# Reshaping a minibinder for N-acetyl-gamma-glutamyl-phosphate reductase

The target is N-acetyl-gamma-glutamyl-phosphate reductase, an enzyme of arginine biosynthesis, from Candidatus Pelagibacterales. Its site spans helices and loops, with hydrophobic side chains lying among charged ones.

Target sequence: MKKIKVAIAGATGFVGLELLKILTKHPNVDILYLYSQSKLKKSINFYSKNFKFKKKLPNVSIMKNHELKNIDVIFTALPHGEAHLISKKIRSNSVLIDLSADFRIDNKSIFEKWYKLPHQATKEQKKSIYGLSEINRNLIKKSNFIACPGCYPTSILLPLLPLVKNKLINTNSIKADSKSGYSGAGKKTTDKKLYPNINENISIYGVGQHRHMPEIDQELSKSSKKKIKISFTPHLIPTFRGILSTIYLDLPKGIKIKKVKDCLLNFYKKEKFVNIVNSKEMINTNRVLNTNNCNISVYQTRFDNQIIIASSLDNLIKGAAGQAVQNFNIRFGFKETLSLV

The starting minibinder, 92 residues long: DRRRRIRAALRRKAREYRRVGDPARAIFLEIVIDLGASPGARSPSDPDVLAAARARALGVEGVDSESVNSILFQLHMNGLLTDDRYARVLER

The two are predicted to dock like this:
Amino acid sequence: MKKIKVAIAGATGFVGLELLKILTKHPNVDILYLYSQSKLKKSINFYSKNFKFKKKLPNVSIMKNHELKNIDVIFTALPHGEAHLISKKIRSNSVLIDLSADFRIDNKSIFEKWYKLPHQATKEQKKSIYGLSEINRNLIKKSNFIACPGCYPTSILLPLLPLVKNKLINTNSIKADSKSGYSGAGKKTTDKKLYPNINENISIYGVGQHRHMPEIDQELSKSSKKKIKISFTPHLIPTFRGILSTIYLDLPKGIKIKKVKDCLLNFYKKEKFVNIVNSKEMINTNRVLNTNNCNISVYQTRFDNQIIIASSLDNLIKGAAGQAVQNFNIRFGFKETLSLV
Amino acid sequence: DRRRRIRAALRRKAREYRRVGDPARAIFLEIVIDLGASPGARSPSDPDVLAAARARALGVEGVDSESVNSILFQLHMNGLLTDDRYARVLER
């Protein structure tokens, strides 16, 4: 059975640990290196508070240039700007699967504006594919630079991209209200001075300023061939994991909710991880936690020309590590559900 | 000399970070340049210089450990820090 030589950069963060949980169960993966910028030479179990890895794994180490030549795939879950540097050091036939924002934004000026960082890999950016698995599967199969979507973008783009493509919603009035467990903001949320009472608190944040907006706008605009900008309002809620996005949409004249539902059902009928859920159910995060699923439901409001779409997923899995492994499976020709079910 | 060329490259990088609006990374680089130019200093890539620069930078409002670690990683990936020197800075 073919073994792919894999490294994880950023192995000690929430996303990196989730990646490792999935990859240790993957029959076609040989984990060669676990990289971190924190203190080194310890077992990954030192960094994993709630889970003990029983499989023999390499110790956490610094990245060494000669080691990058030994790997077929590197997963990068690093602070923004760092995957650019790695992209220049891997073999020409190695694959970079980046979970940061470094390769998500096509336009250099837009990236630099939103991330306040120089774009250091514009040549590699031109070869990069936005790794929304169900949408870009055929491009992912052939790419060596796969930019995994943000967690909120995954929850928003999956329901909206088929609708925008088929002109079933008004694109001038898209409003998304998203709620995420605090793991989405990273391990800094364990700092009680910065995040007091996190288990009881709900906070709005990043209104009009959240870095996921430019990638959502970009992908919607590509799909419609029009410039689209969404109204996006994220919240941190008192749970560790899970996203629920509520999307308010106006329907064009003559379009009814049935046509919206039918479009989504048809588009996702063969997809294992995207489920169009009956509107009789109240969509929730509980049914998607610890899975690579995105559940989508469409609701009629009291106004004929208005609907709500609710979308839920686990931000660490379908919204991050799980989609990264799904993209890995697509790229290397494995069953797309391998180690994700 | 080689040290002067390194300092000039680091200055250019610090200006670039300020241009894009990232003062934290720029401040750390500027402190590295300053401490690396001291009469007793060997070079900006000396682990003792980098550890001292890190301690000073983290005392500046708005500079976090992520920004500092990002620059250290960049210096390593660009070949200005050997594996051993990078590891020594991280151990400190």

Nobody has measured binding here; all structures and outcomes are computed predictions. Each candidate makes swaps in the incumbent, the best binder so far.

## p.Ser70Lys and p.Met77Lys

On binder helix 4, Ser70 grazes target Glu82, while Met77 nestles against target Met63, Leu85, Ile86 and Lys89. With two lysines, the binder is expected to bind far less tightly. No reliable pose emerges, but burying a charge among Met77's hydrophobic neighbours is a plausible cause.

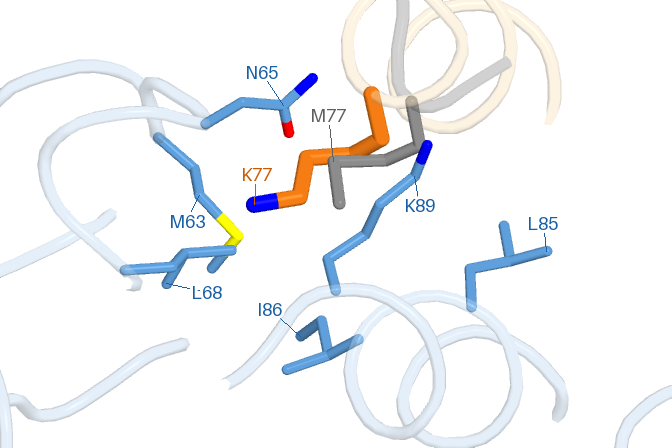
The p.Met77Lys swap overlaid on the earlier pose, with the old side chain gray, the new one orange, and target residues including Met63, Leu85 and Ile86 blue. Only one of the repeated predictions is pictured each time, with dashes for its possible hydrogen bonds; the text goes by what most predictions agree on, which may be fewer bonds.

## p.Glu16Leu and p.Phe73Met

Glu16, on binder helix 1, rests on target Pro118; Phe73, on helix 4, touches target Gln37, Met63, Glu82, Leu85 and Ile86. Relative to the incumbent, this candidate is predicted to bind worse. Leu16 keeps its contact, but Met73 reaches only Glu82 and Ile86, suggesting the ring fills this space better. Binder Arg19 also loses its salt bridge to target Glu112.

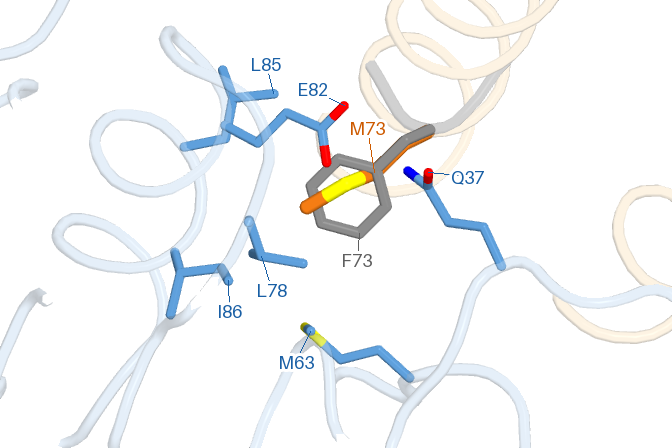
The p.Phe73Met swap among target Gln37, Met63, Glu82, Leu85 and Ile86.

## p.Arg19Asn and p.Tyr86Thr

Binder Arg19 pairs with target Glu112, and Tyr86, on helix 5, lies against target Ile62. With these swaps installed, the prediction is a far inferior binder. Asn19 has no lasting partner and Thr86 only brushes Ile62. Both seem too short, and contacts gained elsewhere do not compensate.

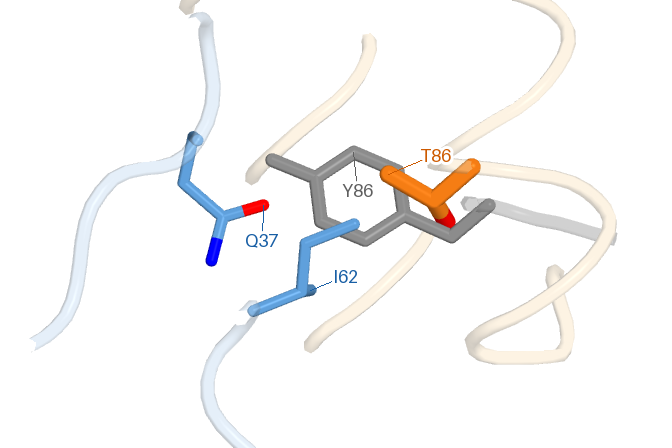
The p.Tyr86Thr swap beside target Gln37 and Ile62.

## p.Gln74Glu and p.Ala87Glu

Gln74, on binder helix 4, leans on target Leu85; Ala87, on helix 5, hardly reaches target Ile62. With two glutamates, the binder is expected to bind more tightly, and both carry forward into a new incumbent. Glu74 keeps Leu85, Glu87 settles against Ile62, and binder Ser70 gains a hydrogen bond to target Glu82. Longer reach at 87 may help, though neither swap is tested alone.

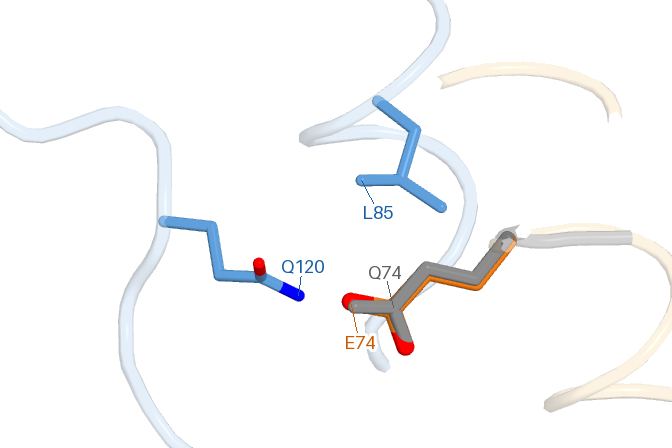
The p.Gln74Glu swap beside target Leu85 and Gln120.

## p.Arg19Tyr and p.Glu74Leu

The incumbent's Arg19 bridges to target Glu112, and its Glu74 touches target Leu85. Against that design, this candidate is predicted to bind worse. Tyr19 finds no stable contact, while Leu74 still meets Leu85. Losing either charge could be responsible.

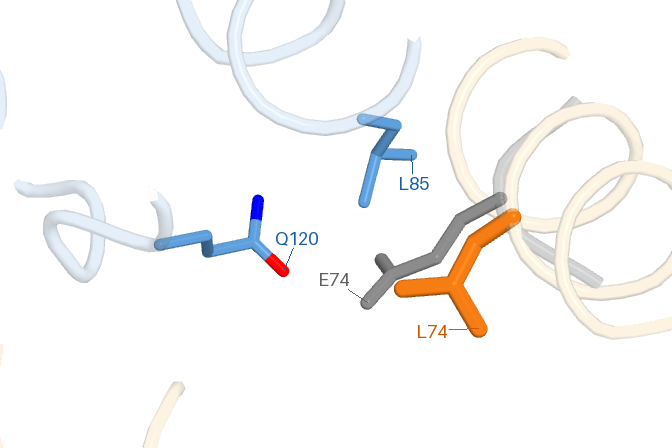
The p.Glu74Leu swap near target Leu85 and Gln120.

## p.Phe73Met and p.Met77Arg

Binder Phe73 and Met77 share the target patch of Met63, Leu85 and Ile86. With both replaced, the design is predicted to prove a much inferior binder. Neither new residue reaches Ile86, and hydrogen bonds to target Lys89 and Glu82 vanish. The patch likely suffers from both thinner packing and an added charge.

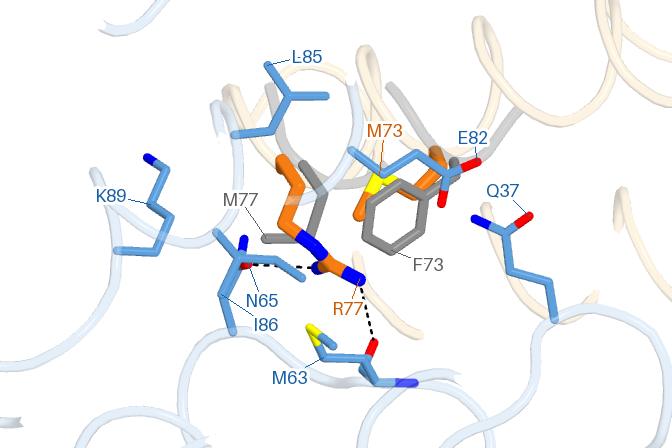
The p.Met77Arg and p.Phe73Met swaps facing target Met63, Glu82, Leu85, Ile86 and Lys89.

## p.Tyr86Ser and p.Leu90Val

On binder helix 5, Tyr86 covers target Ile62 and Leu90 meets target Gln37. With these smaller residues, binding is expected to be much weaker. Ser86 merely skims target Lys39 and Ile62, and Val90 has no steady partner. Binder Asn69 and His76 gain contacts, but apparently cannot replace the missing bulk.

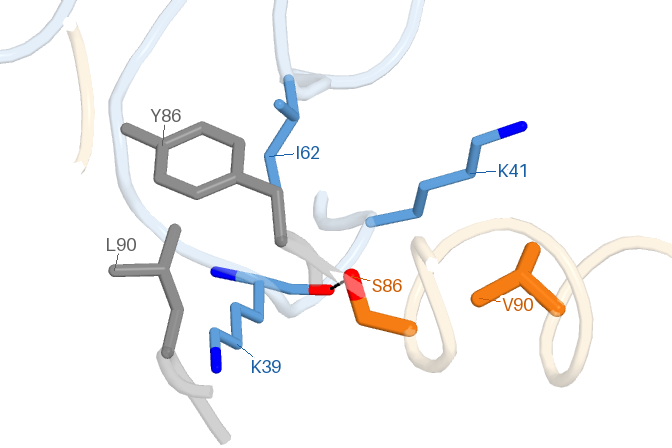
The p.Leu90Val and p.Tyr86Ser swaps near target Lys39, Lys41 and Ile62, with the old binder overlaid on the new pose.

## p.Val20Ala and p.Asn69Phe

Val20, on binder helix 1, sits among target Glu112, Lys116, Leu117 and Pro118; Asn69, on helix 4, grazes target Gln37. This candidate is predicted to bind about as well as the incumbent, which stays. Ala20 retains only Leu117, and Phe69 remains peripheral. Binder Arg19's salt bridge disappears too, so it may be dispensable.

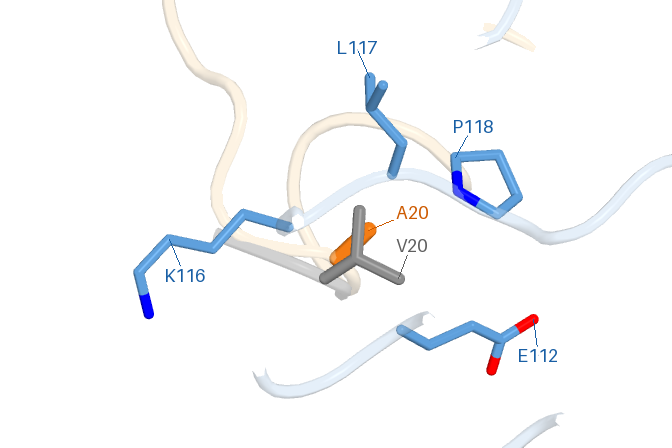
The p.Val20Ala swap among target Glu112, Lys116, Leu117 and Pro118.

## p.Tyr17Ile and p.Asp22Asn

Binder Tyr17 rests on target Pro118, and Asp22, in the following loop, brushes target Lys116 and Leu117. With these swaps installed, the prediction is a roughly equivalent binder, and the incumbent stays. Ile17 keeps Pro118, while Asn22 and binder Arg25 hydrogen-bond to the target backbone at Lys116 and His80, respectively. The contacts do not explain why no gain follows.

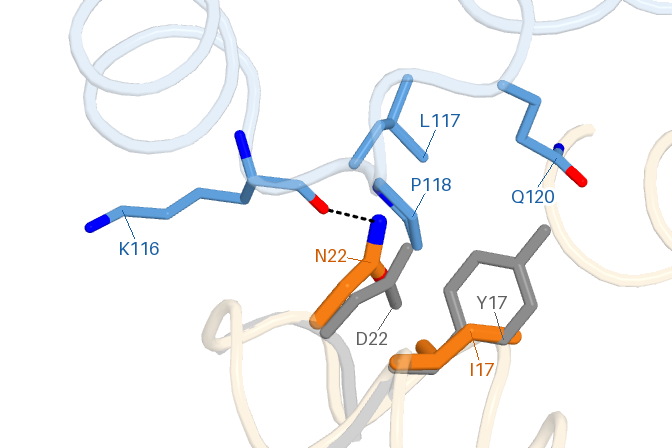
The p.Tyr17Ile and p.Asp22Asn swaps along target Lys116, Leu117 and Pro118.

## p.Phe73Tyr and p.Glu91Arg

Binder Phe73 occupies the hydrophobic patch, whereas Glu91, on helix 5, has no regular partner. With this pair, the binder is expected to bind less tightly. Tyr73 hydrogen-bonds to the backbone of target Glu82 but loses target Met63 and Ile86; Arg91 remains unengaged. Accommodating the hydroxyl may cost more packing than the bond repays.

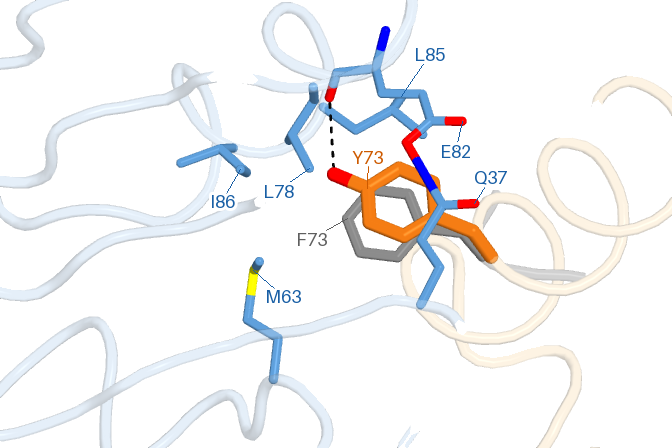
The p.Phe73Tyr swap among target Met63, Glu82, Leu85 and Ile86.

## p.Glu16Pro and p.Val20Asp

Binder Glu16 and Val20 both touch the target loop at Pro118. Relative to the incumbent, this candidate's modelled binding is weaker. Pro16 disengages, Asp20 only grazes target Lys116, and links to target Gln120 and Glu112 break. Proline may distort helix 1, while aspartate likely suits the partly hydrophobic surface poorly.

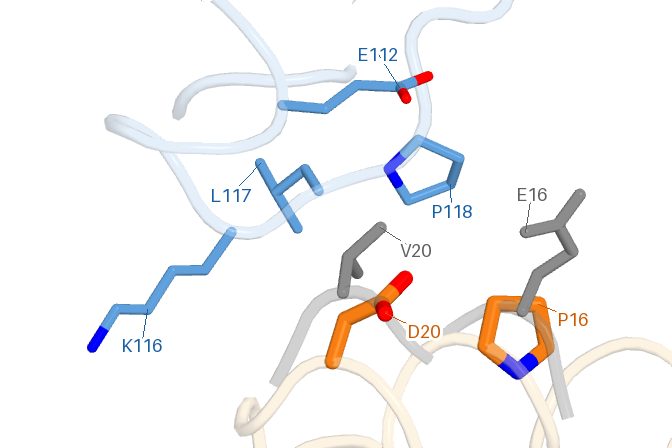
The p.Val20Asp and p.Glu16Pro swaps opposite target Glu112, Lys116, Leu117 and Pro118.

## p.Lys13Leu and p.Glu91Arg

Lys13, on binder helix 1, hydrogen-bonds to target Gln120; binder Glu91 lacks a stable contact. With both swapped, the design is predicted to be about equivalent, so neither is kept. Neither new residue engages the target, but binder Glu74 picks up a hydrogen bond to Gln120, perhaps offsetting the loss.

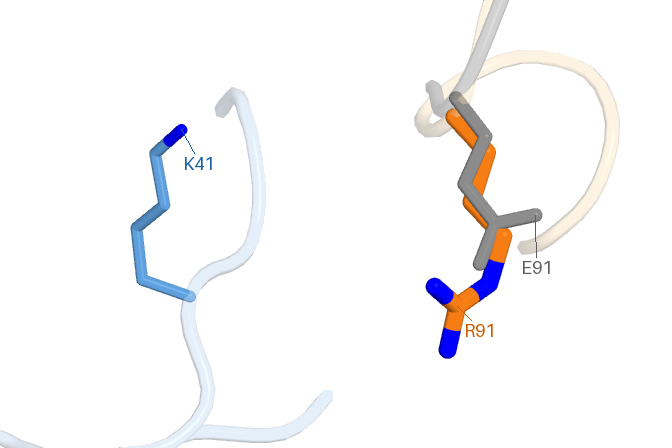
The p.Glu91Arg swap shown with target Lys41.

## p.Lys13Gln and p.Val20Asp

Binder Lys13 bonds to target Gln120, and Val20 fits between target Glu112 and the loop beyond. With these swaps, the binder is expected to bind far less tightly. Gln13 loses its partner, Asp20 makes only glancing contact, and binder Tyr17, Arg19 and Arg25 all shed interactions. Aspartate is again the suspect, possibly repelled by Glu112.

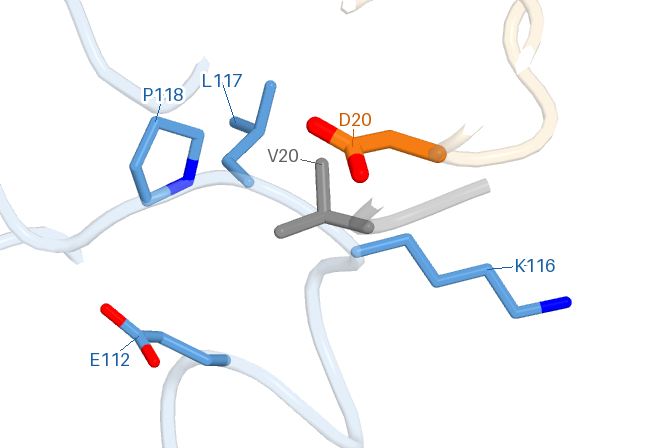
The p.Val20Asp swap near target Glu112, Lys116, Leu117 and Pro118.

## p.Val20Tyr and p.His76Met

Binder Val20 tucks against the same loop, while His76, on helix 4, skims target Ile62 and Met63. Compared with the incumbent, this candidate is predicted to bind worse. Tyr20 hydrogen-bonds to target Glu112, but contact with target Lys116 and binder Arg19's salt bridge both go; Met76 stays marginal. The ring may be too bulky here.

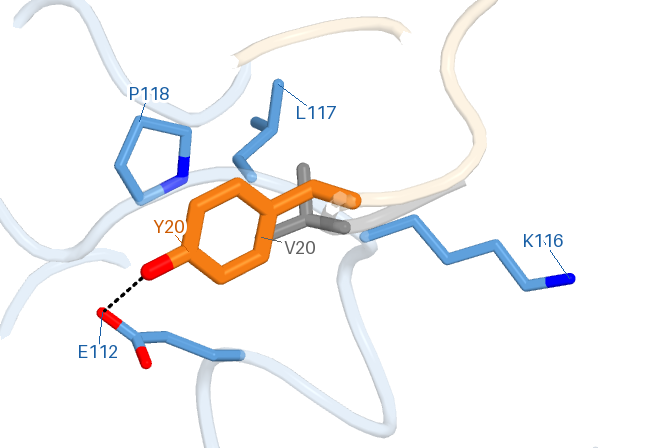
The p.Val20Tyr swap beside target Glu112, Lys116, Leu117 and Pro118.

## p.Glu16Ala and p.Glu74Val

Binder Glu16 touches target Pro118, and Glu74 touches target Leu85. With these swaps installed, the prediction is an inferior binder. Ala16 scarcely reaches Pro118. Val74 keeps Leu85, but binder Phe73 loses it, and Arg19's salt bridge breaks. Shortening these side chains may unsettle their neighbours.

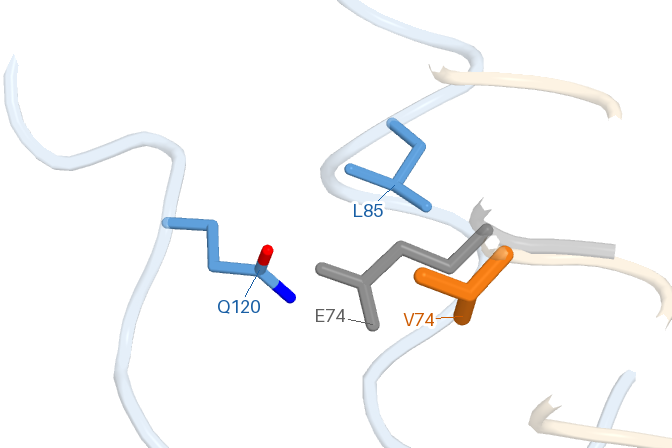
The p.Glu74Val swap near target Leu85 and Gln120.

## p.Asp22Asn and p.Glu66Gln

Binder Asp22 brushes target Lys116 and Leu117; Glu66, on helix 4, lies against target Pro79. With both acids turned to amides, the binder is expected to bind more tightly, and both swaps are kept. Asn22 rests against Lys116 and hydrogen-bonds to its backbone, while Gln66 keeps Pro79. Asn22 makes the same contacts alongside p.Tyr17Ile without a gain, so perhaps Gln66 helps or Ile17 masks a benefit.

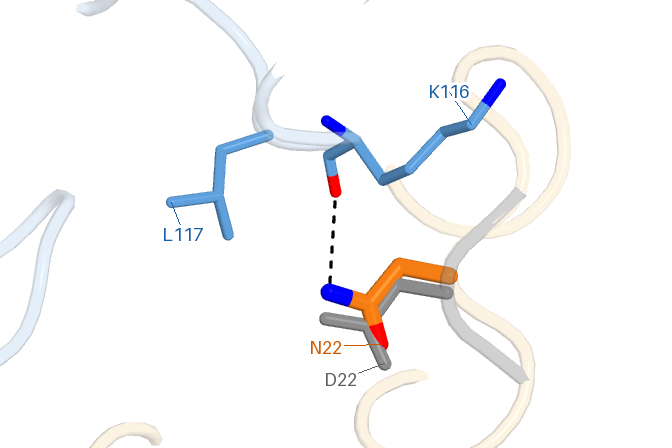
The p.Asp22Asn swap beside target Lys116 and Leu117.

## What this target wants

That last candidate is the best overall, carrying p.Asp22Asn, p.Glu66Gln, p.Gln74Glu and p.Ala87Glu. It is predicted to bind far better than the starting design, with a confidently modelled interface.

Final sequence: DRRRRIRAALRRKAREYRRVGNPARAIFLEIVIDLGASPGARSPSDPDVLAAARARALGVEGVDSQSVNSILFELHMNGLLTDDRYERVLER

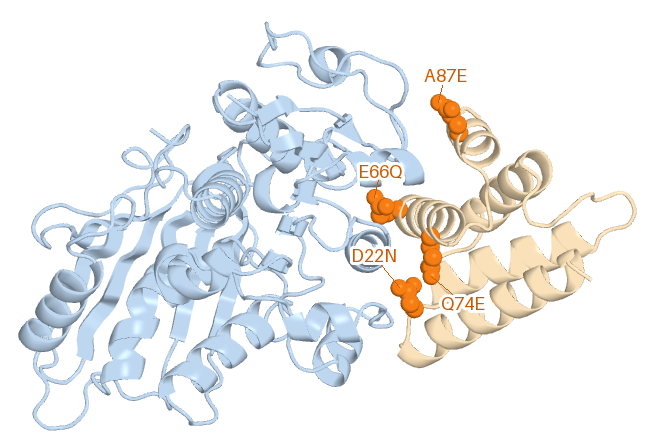
The final complex, with the target pale blue, the binder pale orange and side chains changed from the start as orange spheres.

The predictions favor a hydrophobic centre, with binder Phe73 and Met77 against target Met63, Leu85 and Ile86. On one flank they favor large side chains, Tyr86 and Leu90, over target Ile62 and Gln37. On the other, they favor a small nonpolar residue at binder position 20, with Glu16 and Arg19 retained.

Around these, the favored design uses polar partners: binder Asn22 bonds to the backbone of target Lys116, Glu74 bonds to target Gln120, and Glu87 and Glu91 form salt bridges with target Lys41. Neutral Gln66 covers target Pro79.

The predictions discourage positive charge at binder position 77, methionine or tyrosine at 73, aspartate or tyrosine at 20, hydrophobic replacements at 74 and small residues at 86. Because the swaps come in pairs, each preference is an inference, but an extra hydrogen bond seems a poor trade for lost packing.